The target is LptC from Chlorobiaceae, a periplasmic protein of the ABC transporter system that exports lipopolysaccharide. The site lies mostly on its β-strands, with a few adjoining loops, and mixes nonpolar and charged side chains.

The target's sequence, which may cover just one domain, is: MLSGCGNPVKERRSPETGFIGLDHPVQESWKVRIALTENGVRRGVIEAGHGAEYRKNKSSEHHLDQGVRVDLFDINGHTTTTISAGKAVVHDNQDIEAEGNVIITSEGSTVIKTEYVKRTAKDKMIRSERFVTITRPGETIRGEGFETDQALRRYRIFRGSGESFIKQ

The starting design, a 63-residue minibinder, is: MDPDPDDDELDLDRLIAAIIRALKALLKSKHPPENVTIEIHLDNGHPIAAIRSDGGYKIVRVP

Co-folded model of the target and the binder:
Amino acid sequence: MLSGCGNPVKERRSPETGFIGLDHPVQESWKVRIALTENGVRRGVIEAGHGAEYRKNKSSEHHLDQGVRVDLFDINGHTTTTISAGKAVVHDNQDIEAEGNVIITSEGSTVIKTEYVKRTAKDKMIRSERFVTITRPGETIRGEGFETDQALRRYRIFRGSGESFIKQ
Amino acid sequence: MDPDPDDDELDLDRLIAAIIRALKALLKSKHPPENVTIEIHLDNGHPIAAIRSDGGYKIVRVP
Repeated sequence: MLSGCGNPVKERRSPETGFIGLDHPVQESWKVRIALTENGVRRGVIEAGHGAEYRKNKSSEHHLDQGVRVDLFDINGHTTTTISAGKAVVHDNQDIEAEGNVIITSEGSTVIKTEYVKRTAKDKMIRSERFVTITRPGETIRGEGFETDQALRRYRIFRGSGESFIKQ
Repeated sequence: MDPDPDDDELDLDRLIAAIIRALKALLKSKHPPENVTIEIHLDNGHPIAAIRSDGGYKIVRVP
């Protein structure tokens, strides 16, 4: 069921722009796995069911969907962060958006659950304005938005409820 | 500048840049590949991407 579904029926000459904006990729791929190695050490693995590049004016968007998983590793090869989402968009300016049942886990048993996040390359912060649950051993924090550093060590919860035992 | 003890943390900016460049290298194939594996090697400022798919194997520079 679509919110706002009553808007698009005027001339029926062409659909609304959002209607076919995803039908013109300059490249598509399926069952995509990207493994990143730095100095012989695996640092990341990204997997997606489908990927597509779209050209938007002078830039590109790289859409990954049909399930997205990211695993990040430290220099010793141990997993430090995992991320899952329904889809993600990687922008040329290195901003990244993830959407659809976003779950971020980090070492220290921190779990962030929300429907949308954006990492801004300019300041390396991860933000959302959506409802969020952050769970750690012994605490659960909920809010209508959050921001955190990319190491998930310092949180700011907007319109939050519950107890915060953020040590740092 | 003096690094702190956590300077060996993952450099996401560098990884994301490498991912973007590798994804753009797929575009140059003009082939809609399936079962795509991209191996990106980040060392010494000379990154290389090895792209494997149903249609073959390709090595590209990921500058």

All structures and effects on binding described here come from prediction, with nothing measured. The binder lays a helix across the site and pairs its first strand with the target's strand around Arg33 to Thr37. Every swap is in the binder, and each mutant is made from and compared with the reference, the best design up to that point.

What does Ile16Phe do in the helix?

Computed binding goes down. Ile16 sits against the target's Gln94, Ile96 and Arg119, whereas the mutant cannot be placed reliably on the target. The rigid ring may be too bulky for this spot, and the starting design remains the reference.

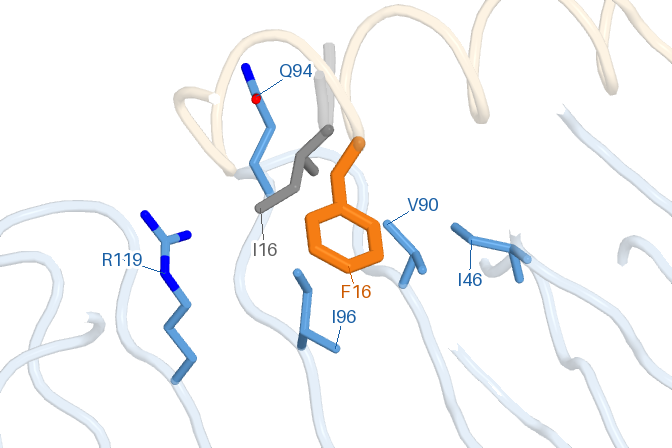
Ile16Phe beside the target's Ile96 and Arg119, with the old side chain gray, the new one orange and target residues blue, as in all the close-ups. Throughout, dashed lines are the polar contacts of just the one model drawn; the text goes by what most predictions agree on, which may be fewer bonds.

How does Leu23Ile fare, further along the helix?

The predicted effect is negative. Leu23 touches the target's Ile34 and His62, and with isoleucine the complex becomes uncertain. The two side chains are the same size, so shape is the likely issue: isoleucine branches next to the backbone and suits a helix less well.

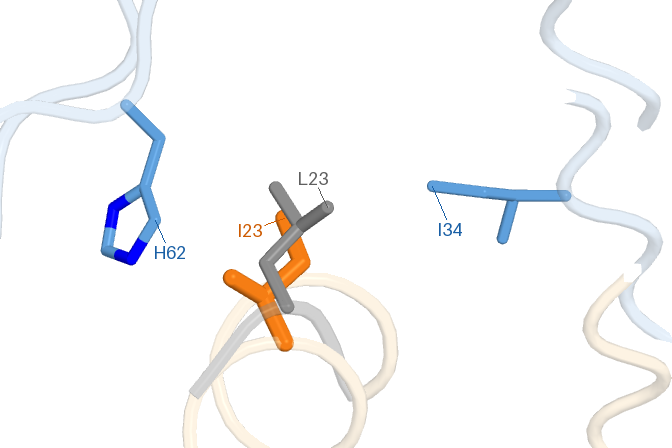
Leu23Ile with the target's Ile34 and His62.

What happens with Glu34Ala, in the loop after the helix?

This swap is computed to be unfavorable. Glu34 forms a salt bridge with the target's Lys31, which alanine cannot do, and no dependable arrangement emerges for the mutant. The charge pair may help position the loop in the starting design.

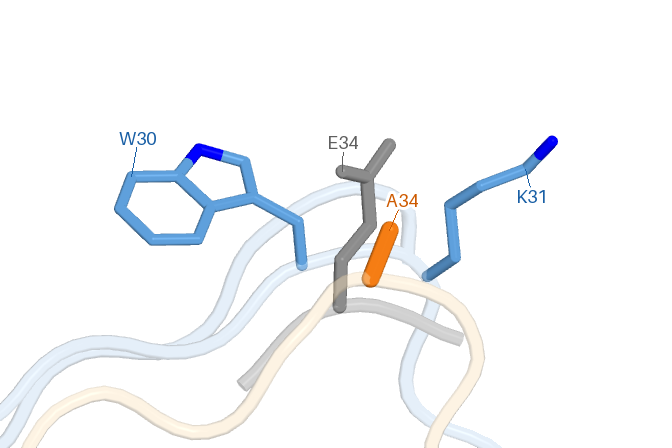
Glu34Ala near the target's Trp30 and Lys31.

What about Ile38Thr, in the pairing strand?

Computed binding is essentially unchanged, and the swap is not kept. Ile38 touches the target's Ile34 and makes backbone hydrogen bonds with its Arg33 and Ala35. Thr38 bonds with Lys31 and Arg33 instead, suggesting that the strand slips, and loses the Ile34 contact, which the binder's Ala22 gains. Threonine keeps the β-branched shape that strands favor, perhaps explaining why it is tolerated.

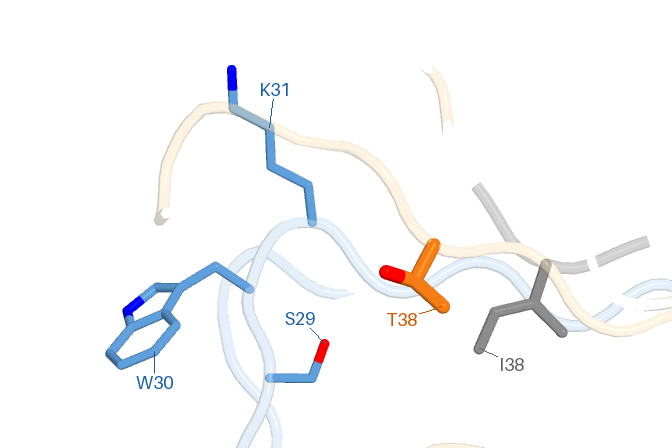
Ile38Thr with the target's Ser29, Trp30 and Lys31, the old binder laid onto the new pose.

How does the same strand respond to Glu39Gly?

Computed binding falls. Glu39 only grazes the target's Arg33, Ala35 and Thr37, so lost contacts hardly explain why the mutant has no trustworthy placement. More plausibly, flexible glycine loosens a strand that must stay extended to pair.

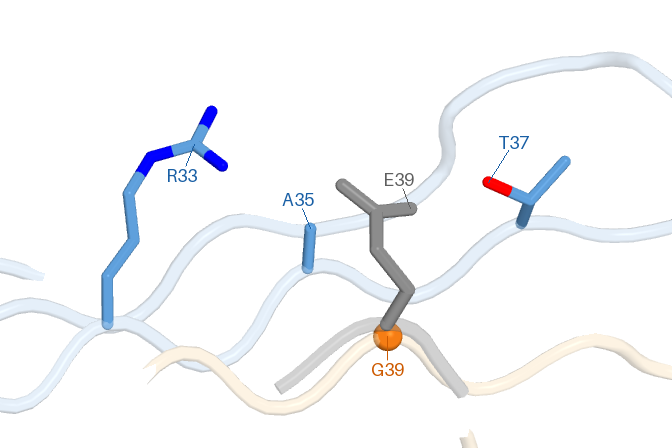
Glu39Gly opposite the target's Arg33, Ala35 and Thr37.

What comes of Leu27Ile, toward the end of the helix?

The predicted effect is neutral, so the reference stands. Both side chains rest against the target's Gln27 and Glu53, and a hydrogen bond involving the backbone and Gln27 survives. A distant salt bridge, from the binder's Glu9 to the target's Arg153, disappears. This position seems less particular about branching than position 23.

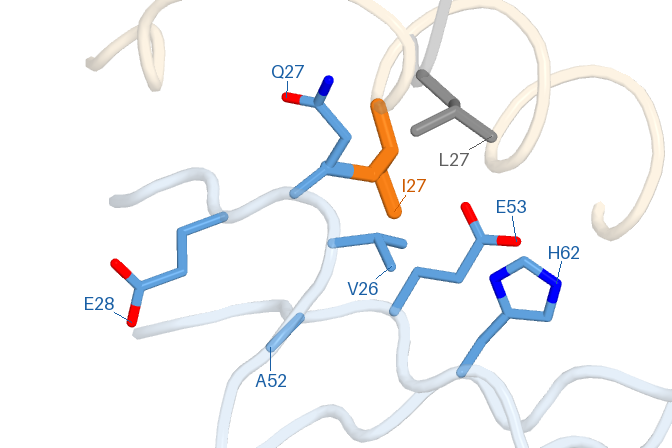
Leu27Ile among the target's Gln27, Glu28, Glu53 and His62.

What does Ile38Leu do to the pairing strand?

It is computed to be unfavorable. Isoleucine bonds through its backbone to the target's Arg33 and Ala35 and touches Ile34, but the leucine mutant finds no convincing fit. Since polar threonine is tolerated here and nonpolar leucine is not, β-branching may matter more than hydrophobicity.

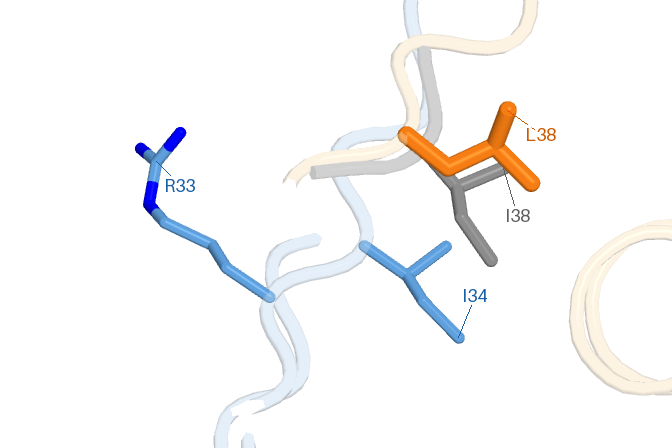
Ile38Leu beside the target's Arg33 and Ile34.

And Ile40Ala, two residues along?

Computed binding drops. Ile40 covers the target's Ile34 and Leu36 while its backbone pairs with Ala35 and Thr37. The alanine mutant cannot be positioned with any certainty, probably because a methyl group leaves that nonpolar patch poorly filled and supports a strand less well.

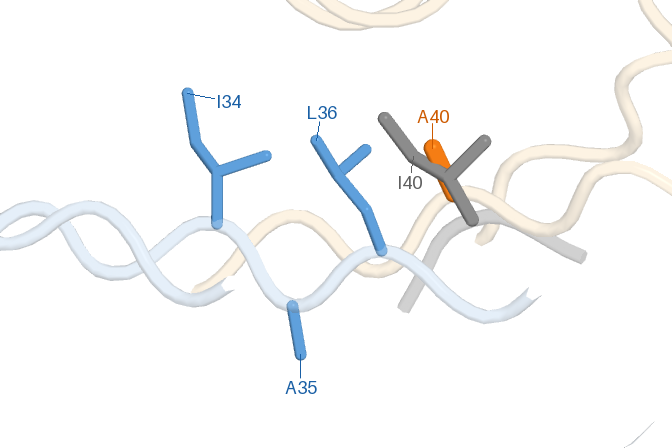
Ile40Ala with the target's Ile34, Ala35 and Leu36.

How does Leu15Phe play out in the helix?

Computed binding goes up sharply, and this mutant becomes the reference. Leu15 contacts the target's Leu36, while Phe15 reaches both Leu36 and Arg43. An aromatic ring can cover a leucine and lie against an arginine, which plausibly accounts for the gain. It comes despite the loss of the salt bridge from the binder's Arg14 to the target's Glu38, and of Leu27's contacts with the target's Gln27.

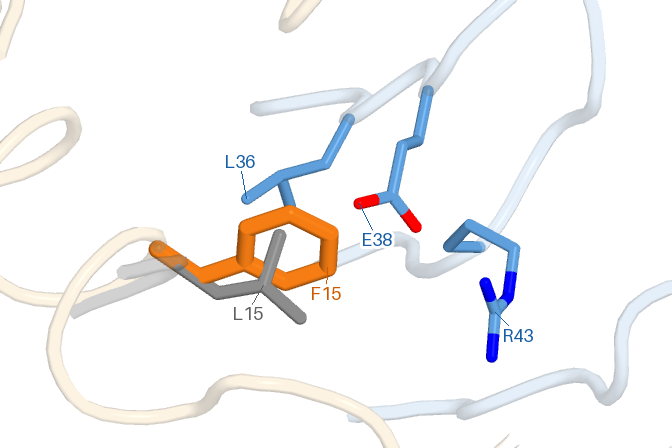
Leu15Phe with the target's Leu36, Glu38 and Arg43.

What happens when Asp8Asn is combined with Leu27Phe?

The predicted effect is negative, and the pair is dropped. In the opening loop, Asp8 has a hydrogen bond involving the backbone with the target's Arg43, whereas Asn8 makes no lasting contact. Leu27 touches the target's Val26 and Glu53, and Phe27 spreads over Gln27 to Ser29, Gly51 to Glu53 and His62. Losing an acid near an arginine could outweigh that wider coverage, but the two effects cannot be separated.

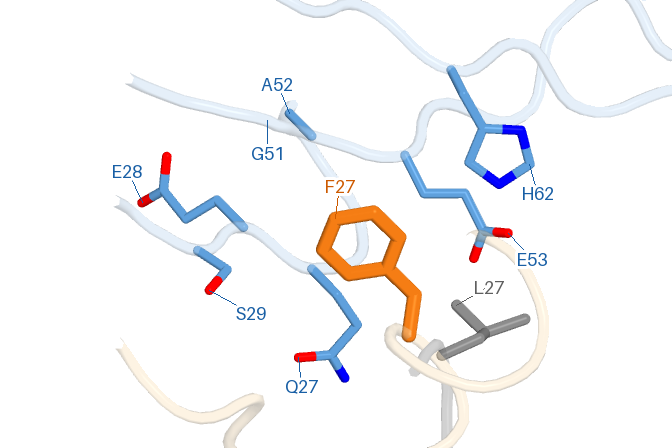
Leu27Phe with the target's Gln27 to Ser29, Gly51 to Glu53 and His62.

What is the effect of Asn35Asp, just before the strand?

Computed binding goes down steeply. Asp35 keeps asparagine's backbone hydrogen bond with the target's Trp30 and adds a salt bridge to Lys31, while the binder's Val36 loses touch with the target's Val32. These changes do not readily explain so large a loss, though a second acid beside the binder's Glu34 might disturb the loop.

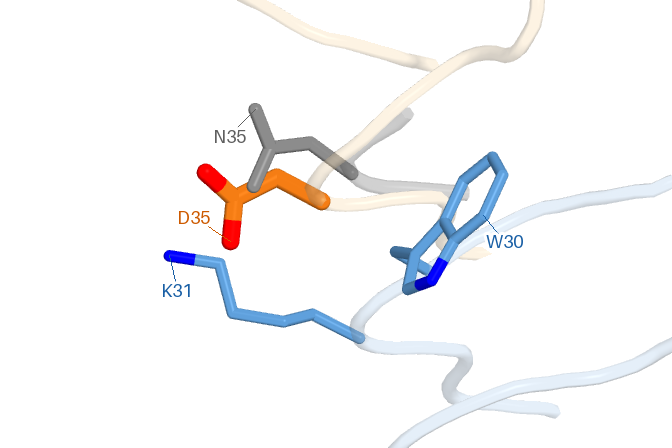
Asn35Asp near the target's Trp30 and Lys31.

How do Asp13Phe and Ile38Val fare together?

The pair is computed to be strongly unfavorable. In the helix, Asp13 forms salt bridges with the target's Arg119 and Lys124, which Phe13 trades for a contact with Ala121. Val38 retains isoleucine's backbone bonds and its contact with the target's Ile34. The binder's Phe15 also shifts off the target's Arg43. Removing the acid is the likelier cause, although neither swap is tested alone.

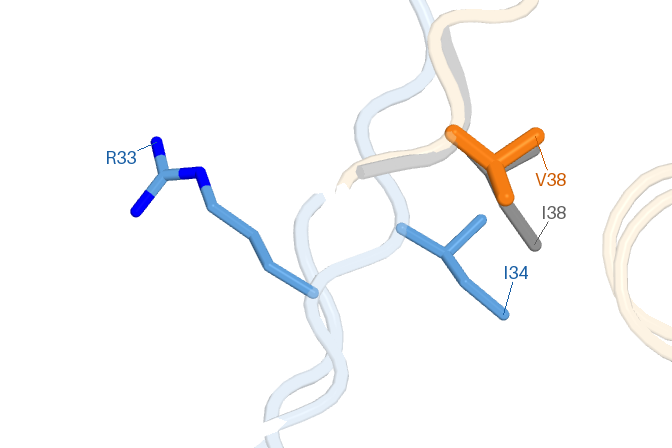
Ile38Val beside the target's Arg33 and Ile34.

What does Leu10Phe do in the loop before the helix?

The predicted effect is strongly negative. Leu10 lies against the target's Arg43 and Leu72, and Phe10 keeps only Arg43. A flat ring may be unable to settle against Leu72 as leucine does, though that alone is a thin explanation for such a drop.

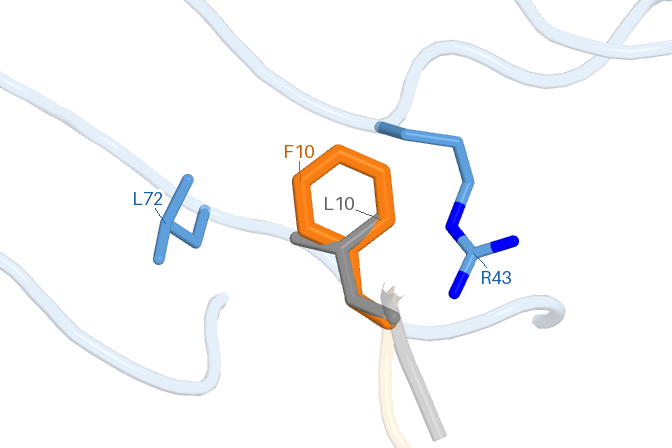
Leu10Phe with the target's Arg43 and Leu72.

What about Pro33Gln, in the loop between helix and strand?

Computed binding rises, making this mutant the reference. Pro33 bonds through its backbone to the target's Trp30, and Gln33 bonds to both Trp30 and Glu28. Proline lacks a backbone NH and restricts the chain, so replacing it probably lets the pairing extend along the target's strand.

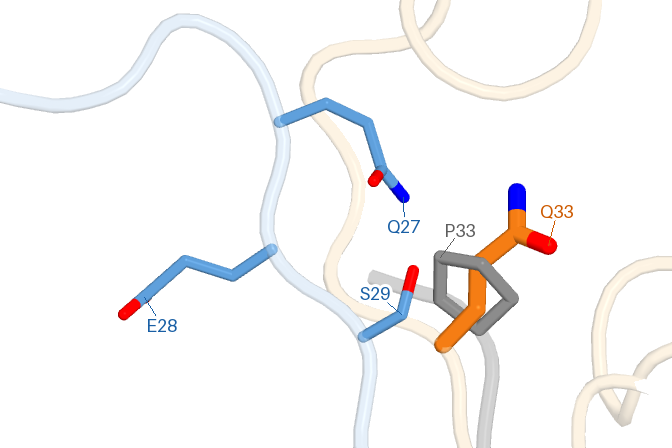
Pro33Gln alongside the target's Gln27, Glu28 and Ser29.

How does the middle of the helix take Ile19Val?

Computed binding holds roughly level, and isoleucine stays. Ile19 touches the target's Ile34, Leu36 and Ile46, and the shorter valine loses Leu36. Meanwhile the binder's Phe15 leaves the target's Arg43 for Ile46 and Leu72, a rearrangement that may compensate for the missing carbon.

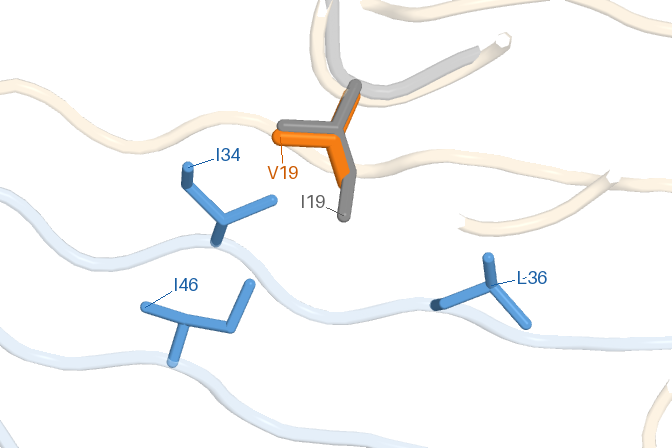
Ile19Val with the target's Ile34, Leu36 and Ile46.

What results from pairing Leu27Phe with Ser29Leu?

The combination is computed to be favorable, and both swaps join the reference. Leu27 touches just the target's Glu53, while Phe27 also covers Gln27, Glu28, Gly51, Ala52 and His62. In the following loop, the binder's Ser29 merely brushes the target's Val26, whereas Leu29 gains a hydrogen bond involving the backbone with Gln27. The binder's Lys30 and Pro32 also engage that glutamine. The end of the helix seems better seated, but neither swap can take sole credit, especially as Phe27 also appears in the unfavorable mutant with Asp8Asn.

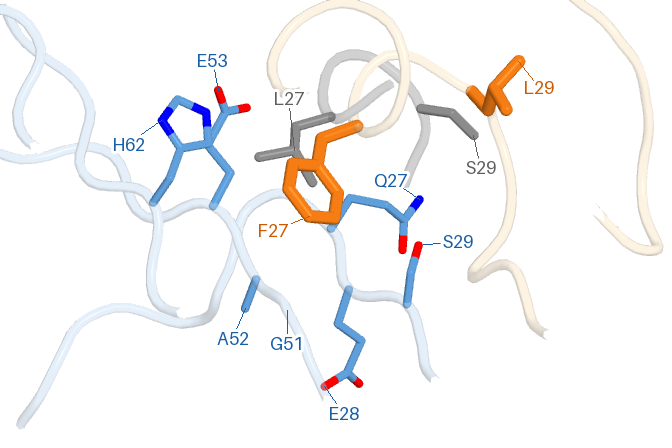
Leu27Phe and Ser29Leu with the target's Gln27 to Ser29, Gly51 to Glu53 and His62.

What does Leu42Arg do at the far end of the strand?

Computed binding declines, and leucine is retained. Like Leu42, Arg42 touches the target's Leu36 and Glu38 and pairs with the backbone of Thr37 and Asn39, and it adds a salt bridge to Glu38. However, the binder's Phe15 loses the target's Glu38 and Arg43, and Ile19 loses Ile34. The long, charged side chain may disturb the helix's fit more than its salt bridge can repay.

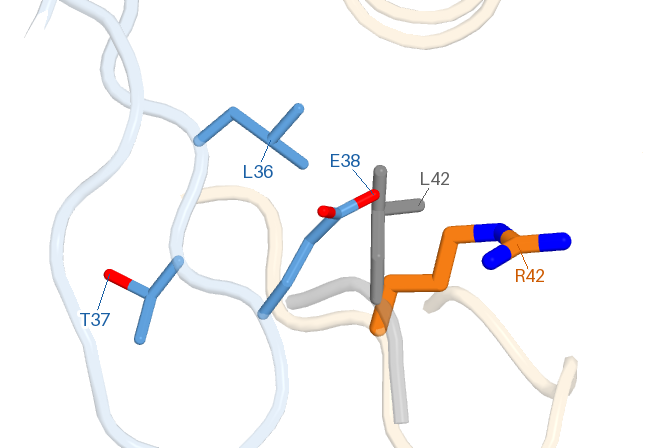
Leu42Arg beside the target's Leu36, Thr37 and Glu38.

The best design overall carries Leu15Phe, Leu27Phe, Ser29Leu and Pro33Gln. Its computed binding is far above that of the start, and its interface is predicted with confidence.

Its sequence is: MDPDPDDDELDLDRFIAAIIRALKALFKLKHPQENVTIEIHLDNGHPIAAIRSDGGYKIVRVP

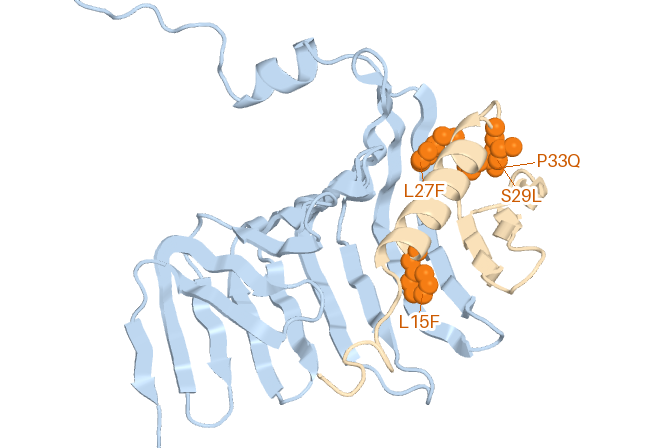
The whole final complex, with the target pale blue, the binder pale orange and the side chains that differ from the start as orange spheres.

What, then, does this target want from a binder?

The predictions favor a nonpolar helix face with closely fitted side chains. Phenylalanine at binder position 15, against the target's Leu36 and Arg43, gives the largest gain. Ile16 suits the target's Ile96, Leu23 suits Ile34 and His62, and Leu10 suits Leu72, while position 19 accepts isoleucine or valine. Phe27 is favored in company with Leu29. Around this face, the modelled complex pairs the binder's Asp13 with the target's Arg119 and Lys124, and its Lys24 with Asp92.

They also favor long backbone pairing, from the target's Glu28 to Asn39. On the binder, that means glutamine over proline at 33, keeping Glu34 and Asn35, a β-branched residue at 38, and nonpolar Ile40 and Leu42 over the target's Leu36.

The predictions argue against rings at binder positions 10 and 16, probably also 13, isoleucine at 23, leucine at 38, and trimming the side chains at 34, 39 or 40. New salt bridges are no guarantee either: Asp35 and Arg42 each make one, yet computed binding goes down.